Student: The target is eukaryotic translation initiation factor 5A from flowering plants: MSDEEHQFESKADAGASKTFPQQAGTIRKNGYIVIKGRACKVVEVSTSKTGKHGHAKCHFVAIDIFNGKKLEDIVPSSHNCDVPHVNRTDYQLIDISEDGFVSLLTDSGSTKDDLKLPTDDALLTQIKDGFAEGKDLVVSVMSAMGEEQICALKDIGPK

The starting binder is a nanobody: QVQLQESGGGLVQSGGSLRLSCAASRNISSISRIGWYRQAPGNQRELVASITTSGRIFYVDSVKGRFTISRDIAENTVYLQMNSLNPEDTAVYYCKGVRFTRGDMYIYWGKGTQVTVSS

Structure prediction before any mutation:
């Protein structure tokens, strides 16, 4: 009988929380926040008070870091928000399959095979063109809250 | 559903050669990437070389110019020709296949074959 093993290479969580608390009033533009269970990057923060005795509230406009959708939240400035741990890891790109999956070489010498090419057209084109030209490519992978995506091409230049 | 079987390991003197074989139980053209990995005692399993269905080949720096990966589609077999072996090449060598189908990824490992290079 043949055995088939389904194995996905993912970052090991050390049992630590995927998020940490931070007061809303301290979260700045370009910081991160969880809105509706999504890891988001803040693009605008504004503060307002309601009435003479009202407490300040923060209005966040943010972009989901993986799917690009806009999300908004209003939180009292003294309340805690969840902030995702966002990690970026660089990998050498060693292959692109016909199905759009990539093979990435890790620092430990193993391979990560479970990511697809990014959907952003400019980034996708840069990666595919550089790979087809035989360039040494390093890609950055962003991870947060159990999701991962190629988010940037780090230019290594031609060999 | 896919079985991979390595063979060709053994004991060889430094400077010698070995050829490893990885026989697949199904058409290797349906396996998107096939690679050789090795694991020395106390280390993690590391990539040595890989080949794709399109024939694109990658070697890690430590083996470039000494090792050659190739395939024989008719025999459903991937080979690793290892020349100019040195004691640091001593490891268990594994064959890994990665298959992509309908957005899913499947990984297959062989059981490994021991390569020992004496000084």
């Amino acid at each position: 009988m043949s055995d088939e093993e389904h194995q996905f290479e993912s970052k090991a969580d050390a049992g630590a929380s995927k998020t940490f608390p931070q007061q809303a009033g301290t979260i700045r533009k370009n910081g991160y926040i969880v809105i509706k269970g999504r890891a988001c990057k803040v693009v605008e923060v504004s503060t307002s008070k309601t009435g003479k005795h009202g407490h300040a509230k923060c209005h966040f406009v943010a972009i989901d870091i993986f799917n690009g959708k806009k999300l908004e939240d209003i939180v009292p400035s003294s309340h805690n928000c969840d902030v995702p741990h966002v990690n970026r890891t660089d990998y050498q790109l060693i292959d692109i399959s016909e199905d759009g999956f990539v093979s990435l070489l890790t620092d430990s010498g193993s391979t990560k095979d479970d990511l697809k090419l990014p959907t952003d057209d400019a980034l996708l084109t840069q990666i595919k063109d550089g790979f087809a030209e035989g360039k040494d490519l390093v890609v950055s992978v962003m991870s947060a809250m159990g999701e991962e995506q190629i988010c940037a091409l780090k230019d290594i230049g031609p060999k | 559903q896919v079985q991979l079987q390595e063979s060709g390991g053994g004991l060889v003197q430094s400077g010698g050669s070995l050829r490893l074989s990885c026989a697949a139980s199904r058409n290797i053209s349906s396996i998107s990437r096939i690679g050789w990995y090795r694991q020395a005692p106390g280390n993690q399993r590391e990539l040595v070389a890989s080949i794709t269905t399109s024939g694109r080949i990658f070697y890690v720096d430590s083996v470039k110019g000494r090792f050659t990966i190739s395939r024989d589609i008719a025999e459903n077999t991937v080979y690793l020709q290892m020349n100019s072996l040195n004691p640091e090449d001593t490891a268990v060598y594994y064959c890994k296949g990665v298959r992509f189908t309908r957005g899913d990824m499947y990984i297959y490992w062989g059981k490994g074959t021991q390569v020992t290079v004496s000084s």

Where do they meet?

Tutor: The structures and binding effects here are all predicted, not measured. The site centres on target strands carrying hydrophobic I94, F101 and L105, amid acidic D95, D99, D113 and D114. Nanobody numbering is sequential, without an antibody scheme. Its CDR1 residue R33 forms salt bridges with target D95 and D113, CDR2 residue F58 lies against I94 and L105, and CDR3 reaches F101. Framework residues Y37 and L47 meet target T111.

Student: What happens with the replacements F100Y and M105P?

Tutor: Computed binding goes up, and both are carried forward. In CDR3, F100 rests against target S97, D99 and F101. Tyrosine keeps the latter two contacts and hydrogen-bonds to the D113 backbone. P105 retains methionine's contact with target D114 but not D113. The added hydroxyl may anchor the loop while proline stiffens it, though their effects cannot be separated.

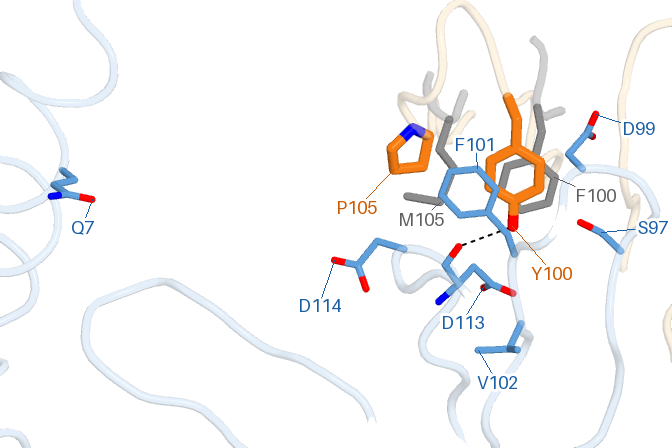
F100Y and M105P near target F101, D113 and D114, with old side chains gray, new ones orange and target residues blue. These views use one predicted model apiece and draw its polar contacts as dashes; a bond that most other predictions lack is treated as absent in the text.

Student: Building on that, what about Y100H with G103P?

Tutor: This mutant lowers computed binding. H100 stays against target F101 and hydrogen-bonds to S97, but loses D99 and the D113 backbone bond. In CDR3, G103 grazes target F101 and K116, whereas proline makes no lasting contact. Binder R102 also comes near target K116, which may cause repulsion between their positive charges.

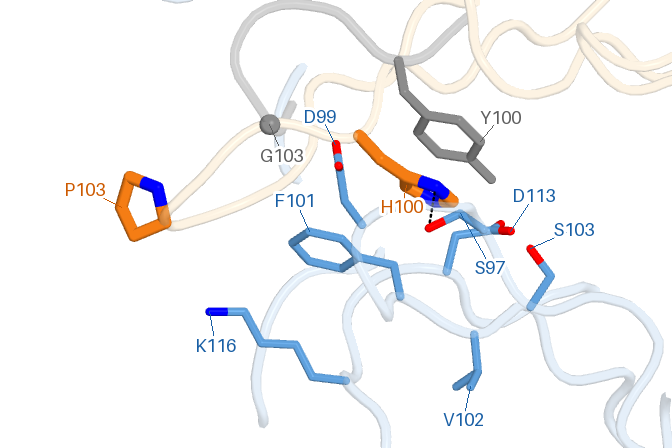
Y100H and G103P beside target S97, F101, D113 and K116.

Student: And S29L with R33K, in CDR1?

Tutor: Computed binding falls sharply. In the best design so far, S29 has no stable target contact, while R33 touches target S103 and pairs with D113. Lysine keeps the charge but lacks arginine's broad hydrogen-bonding tip. That could matter, but the mutant cannot be placed reliably on the target.

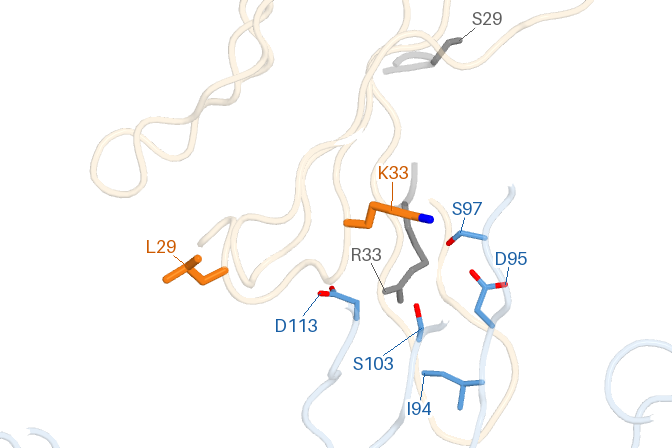
R33K and S29L with target D95, S103 and D113.

Student: How do R33S and S54A fare?

Tutor: They bring a large drop in computed binding. Short S33 loses arginine's contacts with target S103 and D113, and A54 in CDR2 loses a faint contact with E98. Binder F58 gains target Q92, but that probably cannot make up for the missing salt bridge.

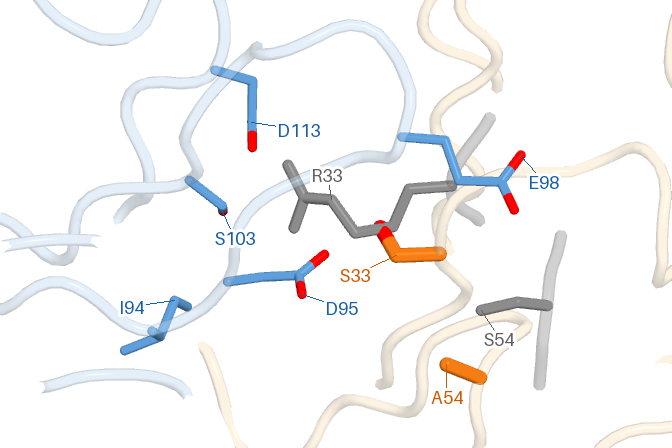
R33S and S54A near target E98, S103 and D113.

Student: What about V98F and Y100F?

Tutor: Computed binding goes far down. V98 in CDR3 sits against target D113, where a bulky ring may not fit, and F100 lacks the hydroxyl available to bond with that residue's backbone. The mutant's position is uncertain, so these are inferences from the old contacts.

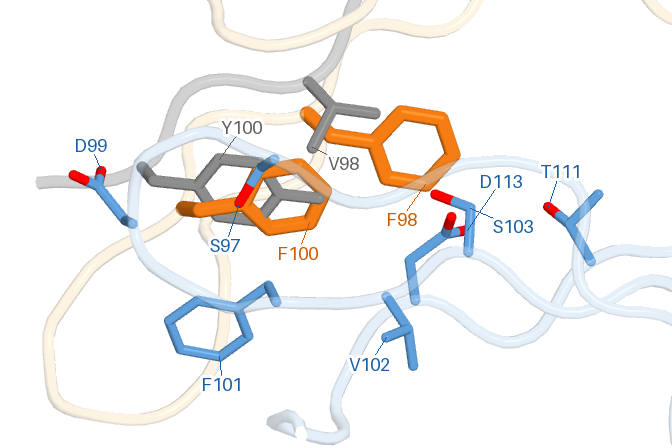
Y100F and V98F beside target F101, T111 and D113.

Student: Suppose Y100F comes with F58L?

Tutor: The loss of computed binding is again large, and no dependable arrangement emerges. Besides removing the hydroxyl at 100, this swaps the ring lying against target I94 for a smaller, branched side chain that may cover it less well.

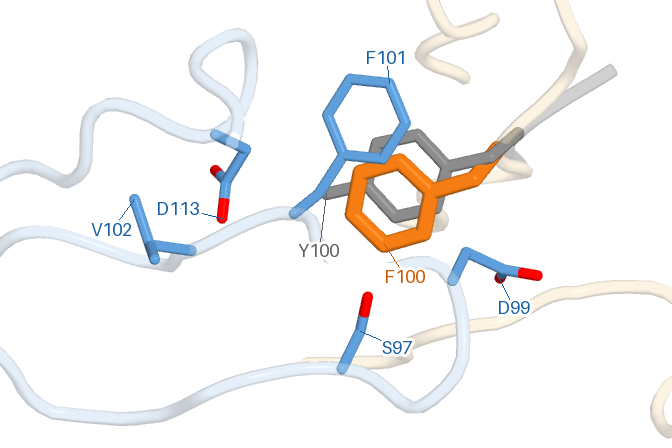
Y100F laid onto the earlier design's pose, near target D99, F101 and D113.

Student: And F58L with V98Y?

Tutor: Computed binding drops steeply even with Y100 intact. The replacements alter the binder's contact points with target I94 and D113. Poorer coverage of the first or crowding at the second is plausible, but the new contacts are unresolved.

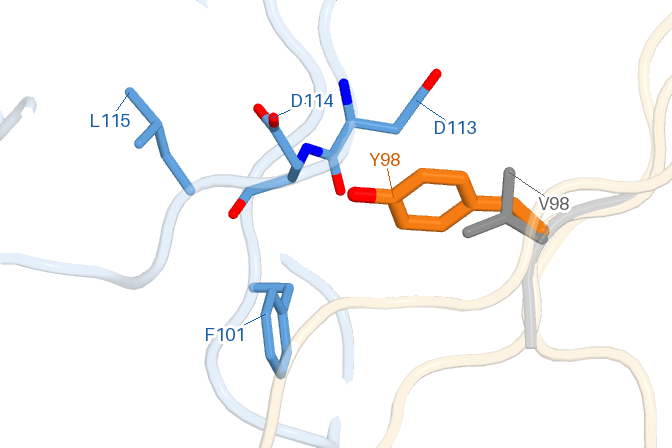
V98Y laid onto the earlier design's pose, near target F101, D113 and D114.

Student: What do Y100H and P105K do?

Tutor: They send computed binding far down. H100 loses target D99 but here keeps F101 and the D113 backbone bond, while K105 touches D114 as proline does. Such modest contact changes do not explain the size of the drop, though losing proline might loosen the loop.

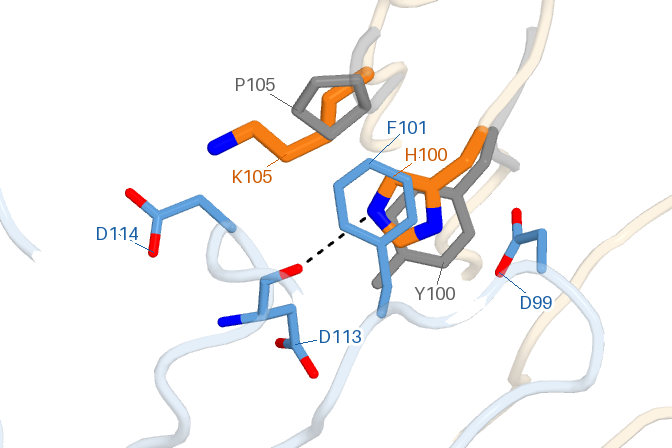
Y100H and P105K near target F101, D113 and D114, with the old binder laid onto the new pose.

Student: How about F58G with Y100F?

Tutor: Computed binding decreases greatly, leaving no trustworthy model of the complex. Glycine has no side chain to cover target I94, and phenylalanine has no hydroxyl to offer D113, so two separate anchors may weaken together.

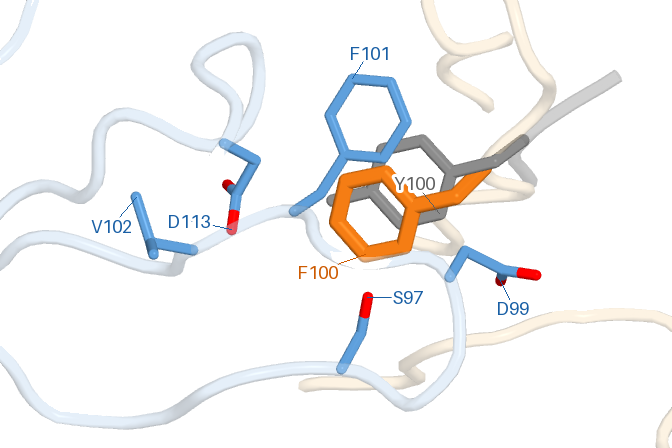
Y100F laid onto the earlier design's pose, beside target S97, F101 and D113.

Student: What follows from T52S and D104E?

Tutor: Computed binding rises, making this the best design so far and the base for what follows. Serine removes a methyl group in CDR2, and glutamate lengthens an acidic side chain in CDR3. Before and after, position 52 only brushes target D95, and 104 only brushes F101. Binder F58 now reaches target L105 as well as I94, so the benefit may be indirect. The replaced residues' own contacts do not explain it.

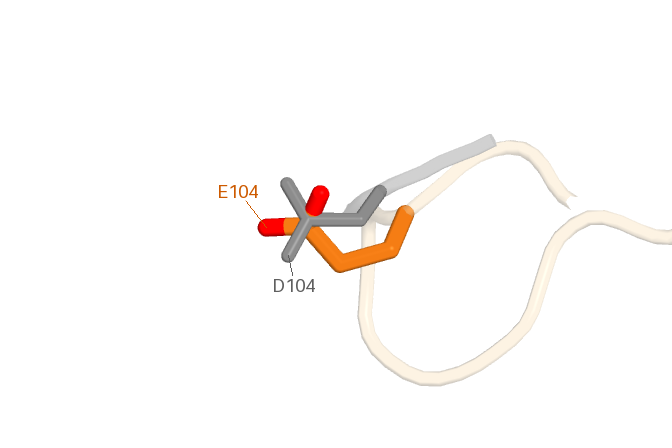
D104E, with no target residue close enough to be drawn.

Student: What about V98K and P105D?

Tutor: There is a steep fall in computed binding. V98 and P105 lie against target D113 and D114, respectively. Lysine might seem suited to these acids, but it is much longer than valine, and aspartate at 105 could be repelled. No reliable placement is available to check either idea.

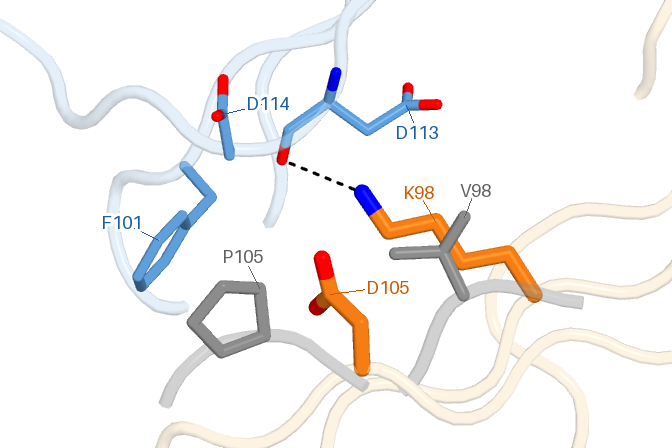
P105D and V98K near target F101, D113 and D114.

Student: And Y100F with P105F?

Tutor: Computed binding goes down a long way. F100 keeps target S97 and F101 but loses D99 and the D113 backbone bond. F105 touches both D113 and D114, yet the extra contact apparently cannot offset the missing hydroxyl, the lost proline, or both.

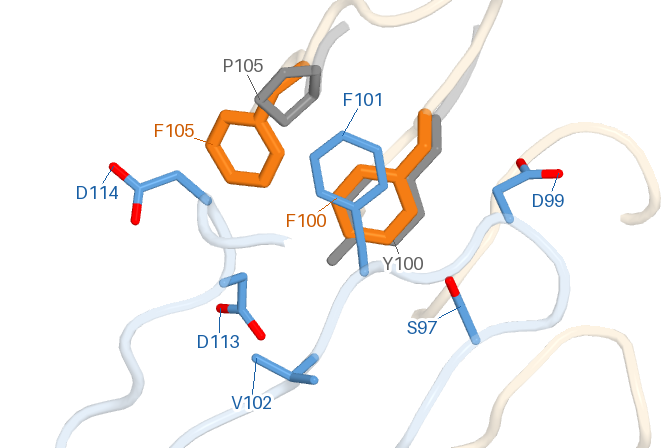
Y100F and P105F beside target D99, F101, D113 and D114.

Student: How does the mutant with F58W and Y100M compare?

Tutor: Its computed binding is far lower, and its orientation is uncertain. Tryptophan may be too large for the place F58 occupies on target I94 and L105. Methionine offers neither a ring for target F101 nor a hydroxyl for D113.

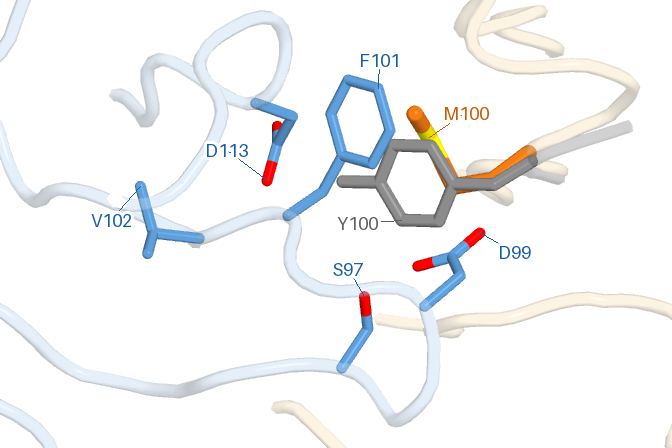
Y100M near target S97, D99, F101 and D113.

Student: What if the pair is F58I and Y100R?

Tutor: Computed binding plunges, with no credible new contacts to inspect. Isoleucine is hydrophobic but may fit target I94 and L105 less well than a flat ring. Arginine complements the nearby acids in charge, yet may not reproduce tyrosine's fit against target F101.

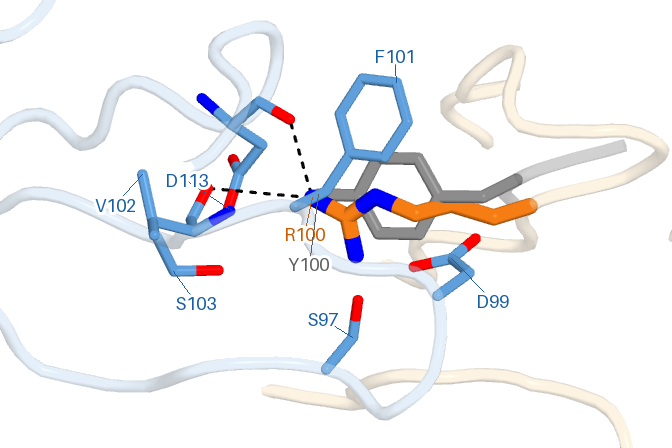
Y100R beside target D99, F101, S103 and D113.

Student: And F58M with G103L?

Tutor: Together they cut computed binding heavily. M58 keeps target I94 but loses L105, and L103 loses glycine's light contacts with F101 and K116. Binder R102 gains a backbone hydrogen bond with target K116. Reduced hydrophobic coverage or a reshaped loop may outweigh that gain.

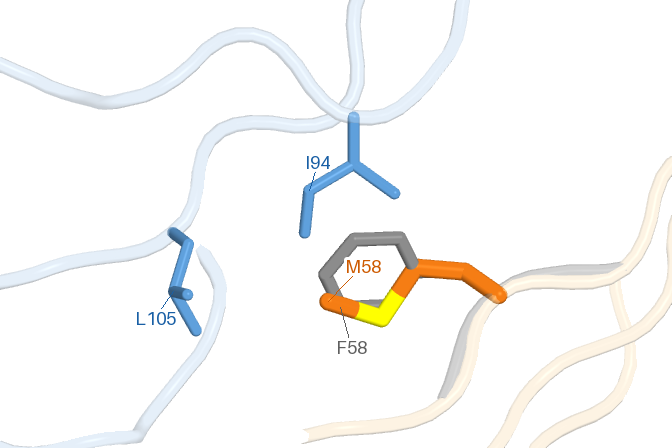
F58M at target I94 and L105, with the old binder laid onto the new pose.

Student: What comes of R33H and Y100W?

Tutor: Computed binding declines sharply. In the best design so far, R33 touches target S103 and forms its salt bridge with D95. Histidine still contacts and hydrogen-bonds to D95, but loses the bridge and S103. W100 loses target D99 while keeping S97, F101 and the D113 backbone bond. Binder R56 gains contact with target G134 and a bond to the F131 backbone, apparently too little to compensate.

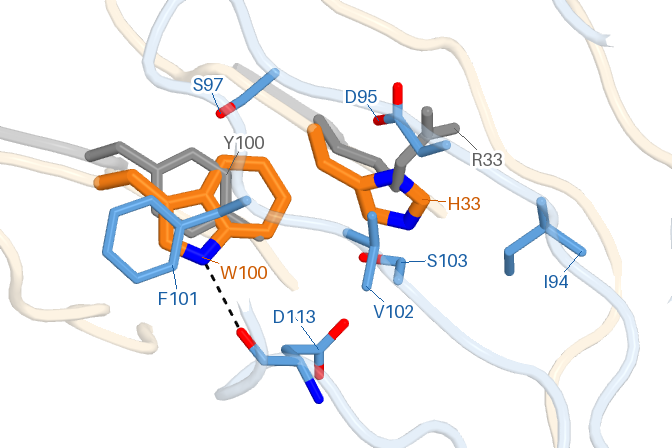
Y100W and R33H near target D95, F101 and D113, with the old binder laid onto the new pose.

Student: What about R33L with Y100F?

Tutor: That takes computed binding far down. L33 still touches target D95, without the salt bridge or the S103 contact. F100 keeps target S97 and F101 but loses D99 and the D113 bond. Nonpolar contact seems a poor substitute for these polar interactions.

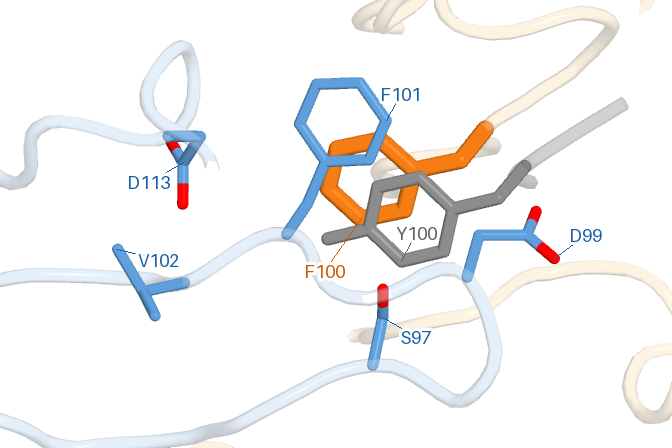
Y100F with target S97, D99, F101 and D113.

Student: Which design is best overall?

Tutor: The one carrying T52S, F100Y, D104E and M105P: QVQLQESGGGLVQSGGSLRLSCAASRNISSISRIGWYRQAPGNQRELVASISTSGRIFYVDSVKGRFTISRDIAENTVYLQMNSLNPEDTAVYYCKGVRYTRGEPYIYWGKGTQVTVSS

Its computed binding is far above that of the start, and its interface is predicted with moderate confidence.

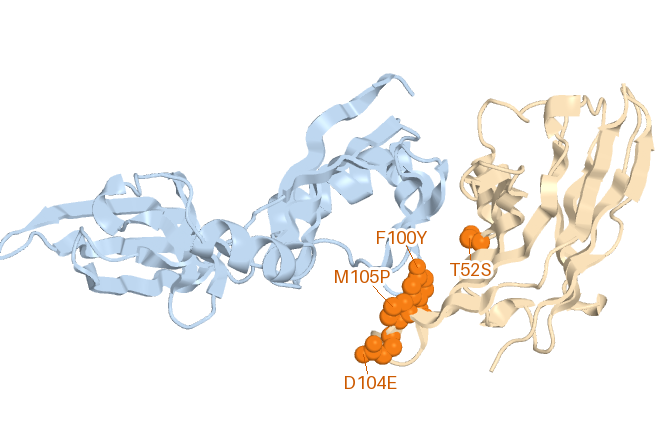
The whole final complex, with the target pale blue, the binder pale orange and side chains that differ from the start as orange spheres.

Student: So what does this target want from a binder?

Tutor: Every mutant pairs two replacements, so preferences at single positions are inferences. The predictions favor arginine at binder position 33, within reach of target D95 or D113, and phenylalanine at 58 over I94 and L105. At 100 they favor tyrosine, which combines contact with target D99 and F101 with a bond to the D113 backbone. That bond alone is insufficient, since mutants with histidine or tryptophan can keep it and still fare badly.

Compact V98 and P105 appear to suit the surface at target D113 and D114, while S52 and E104 are favored together at the margins. Untested binder positions also support the modelled interface: Y37 and L47 meet target T111, R56 pairs with D95, and K96 pairs with D113.

The predictions argue against combinations that replace R33, F58 or Y100, put bulk or charge at 98 or 105, or give up G103. Although the site is acidic, they favor close fit and well-placed polar groups over simply adding positive charge.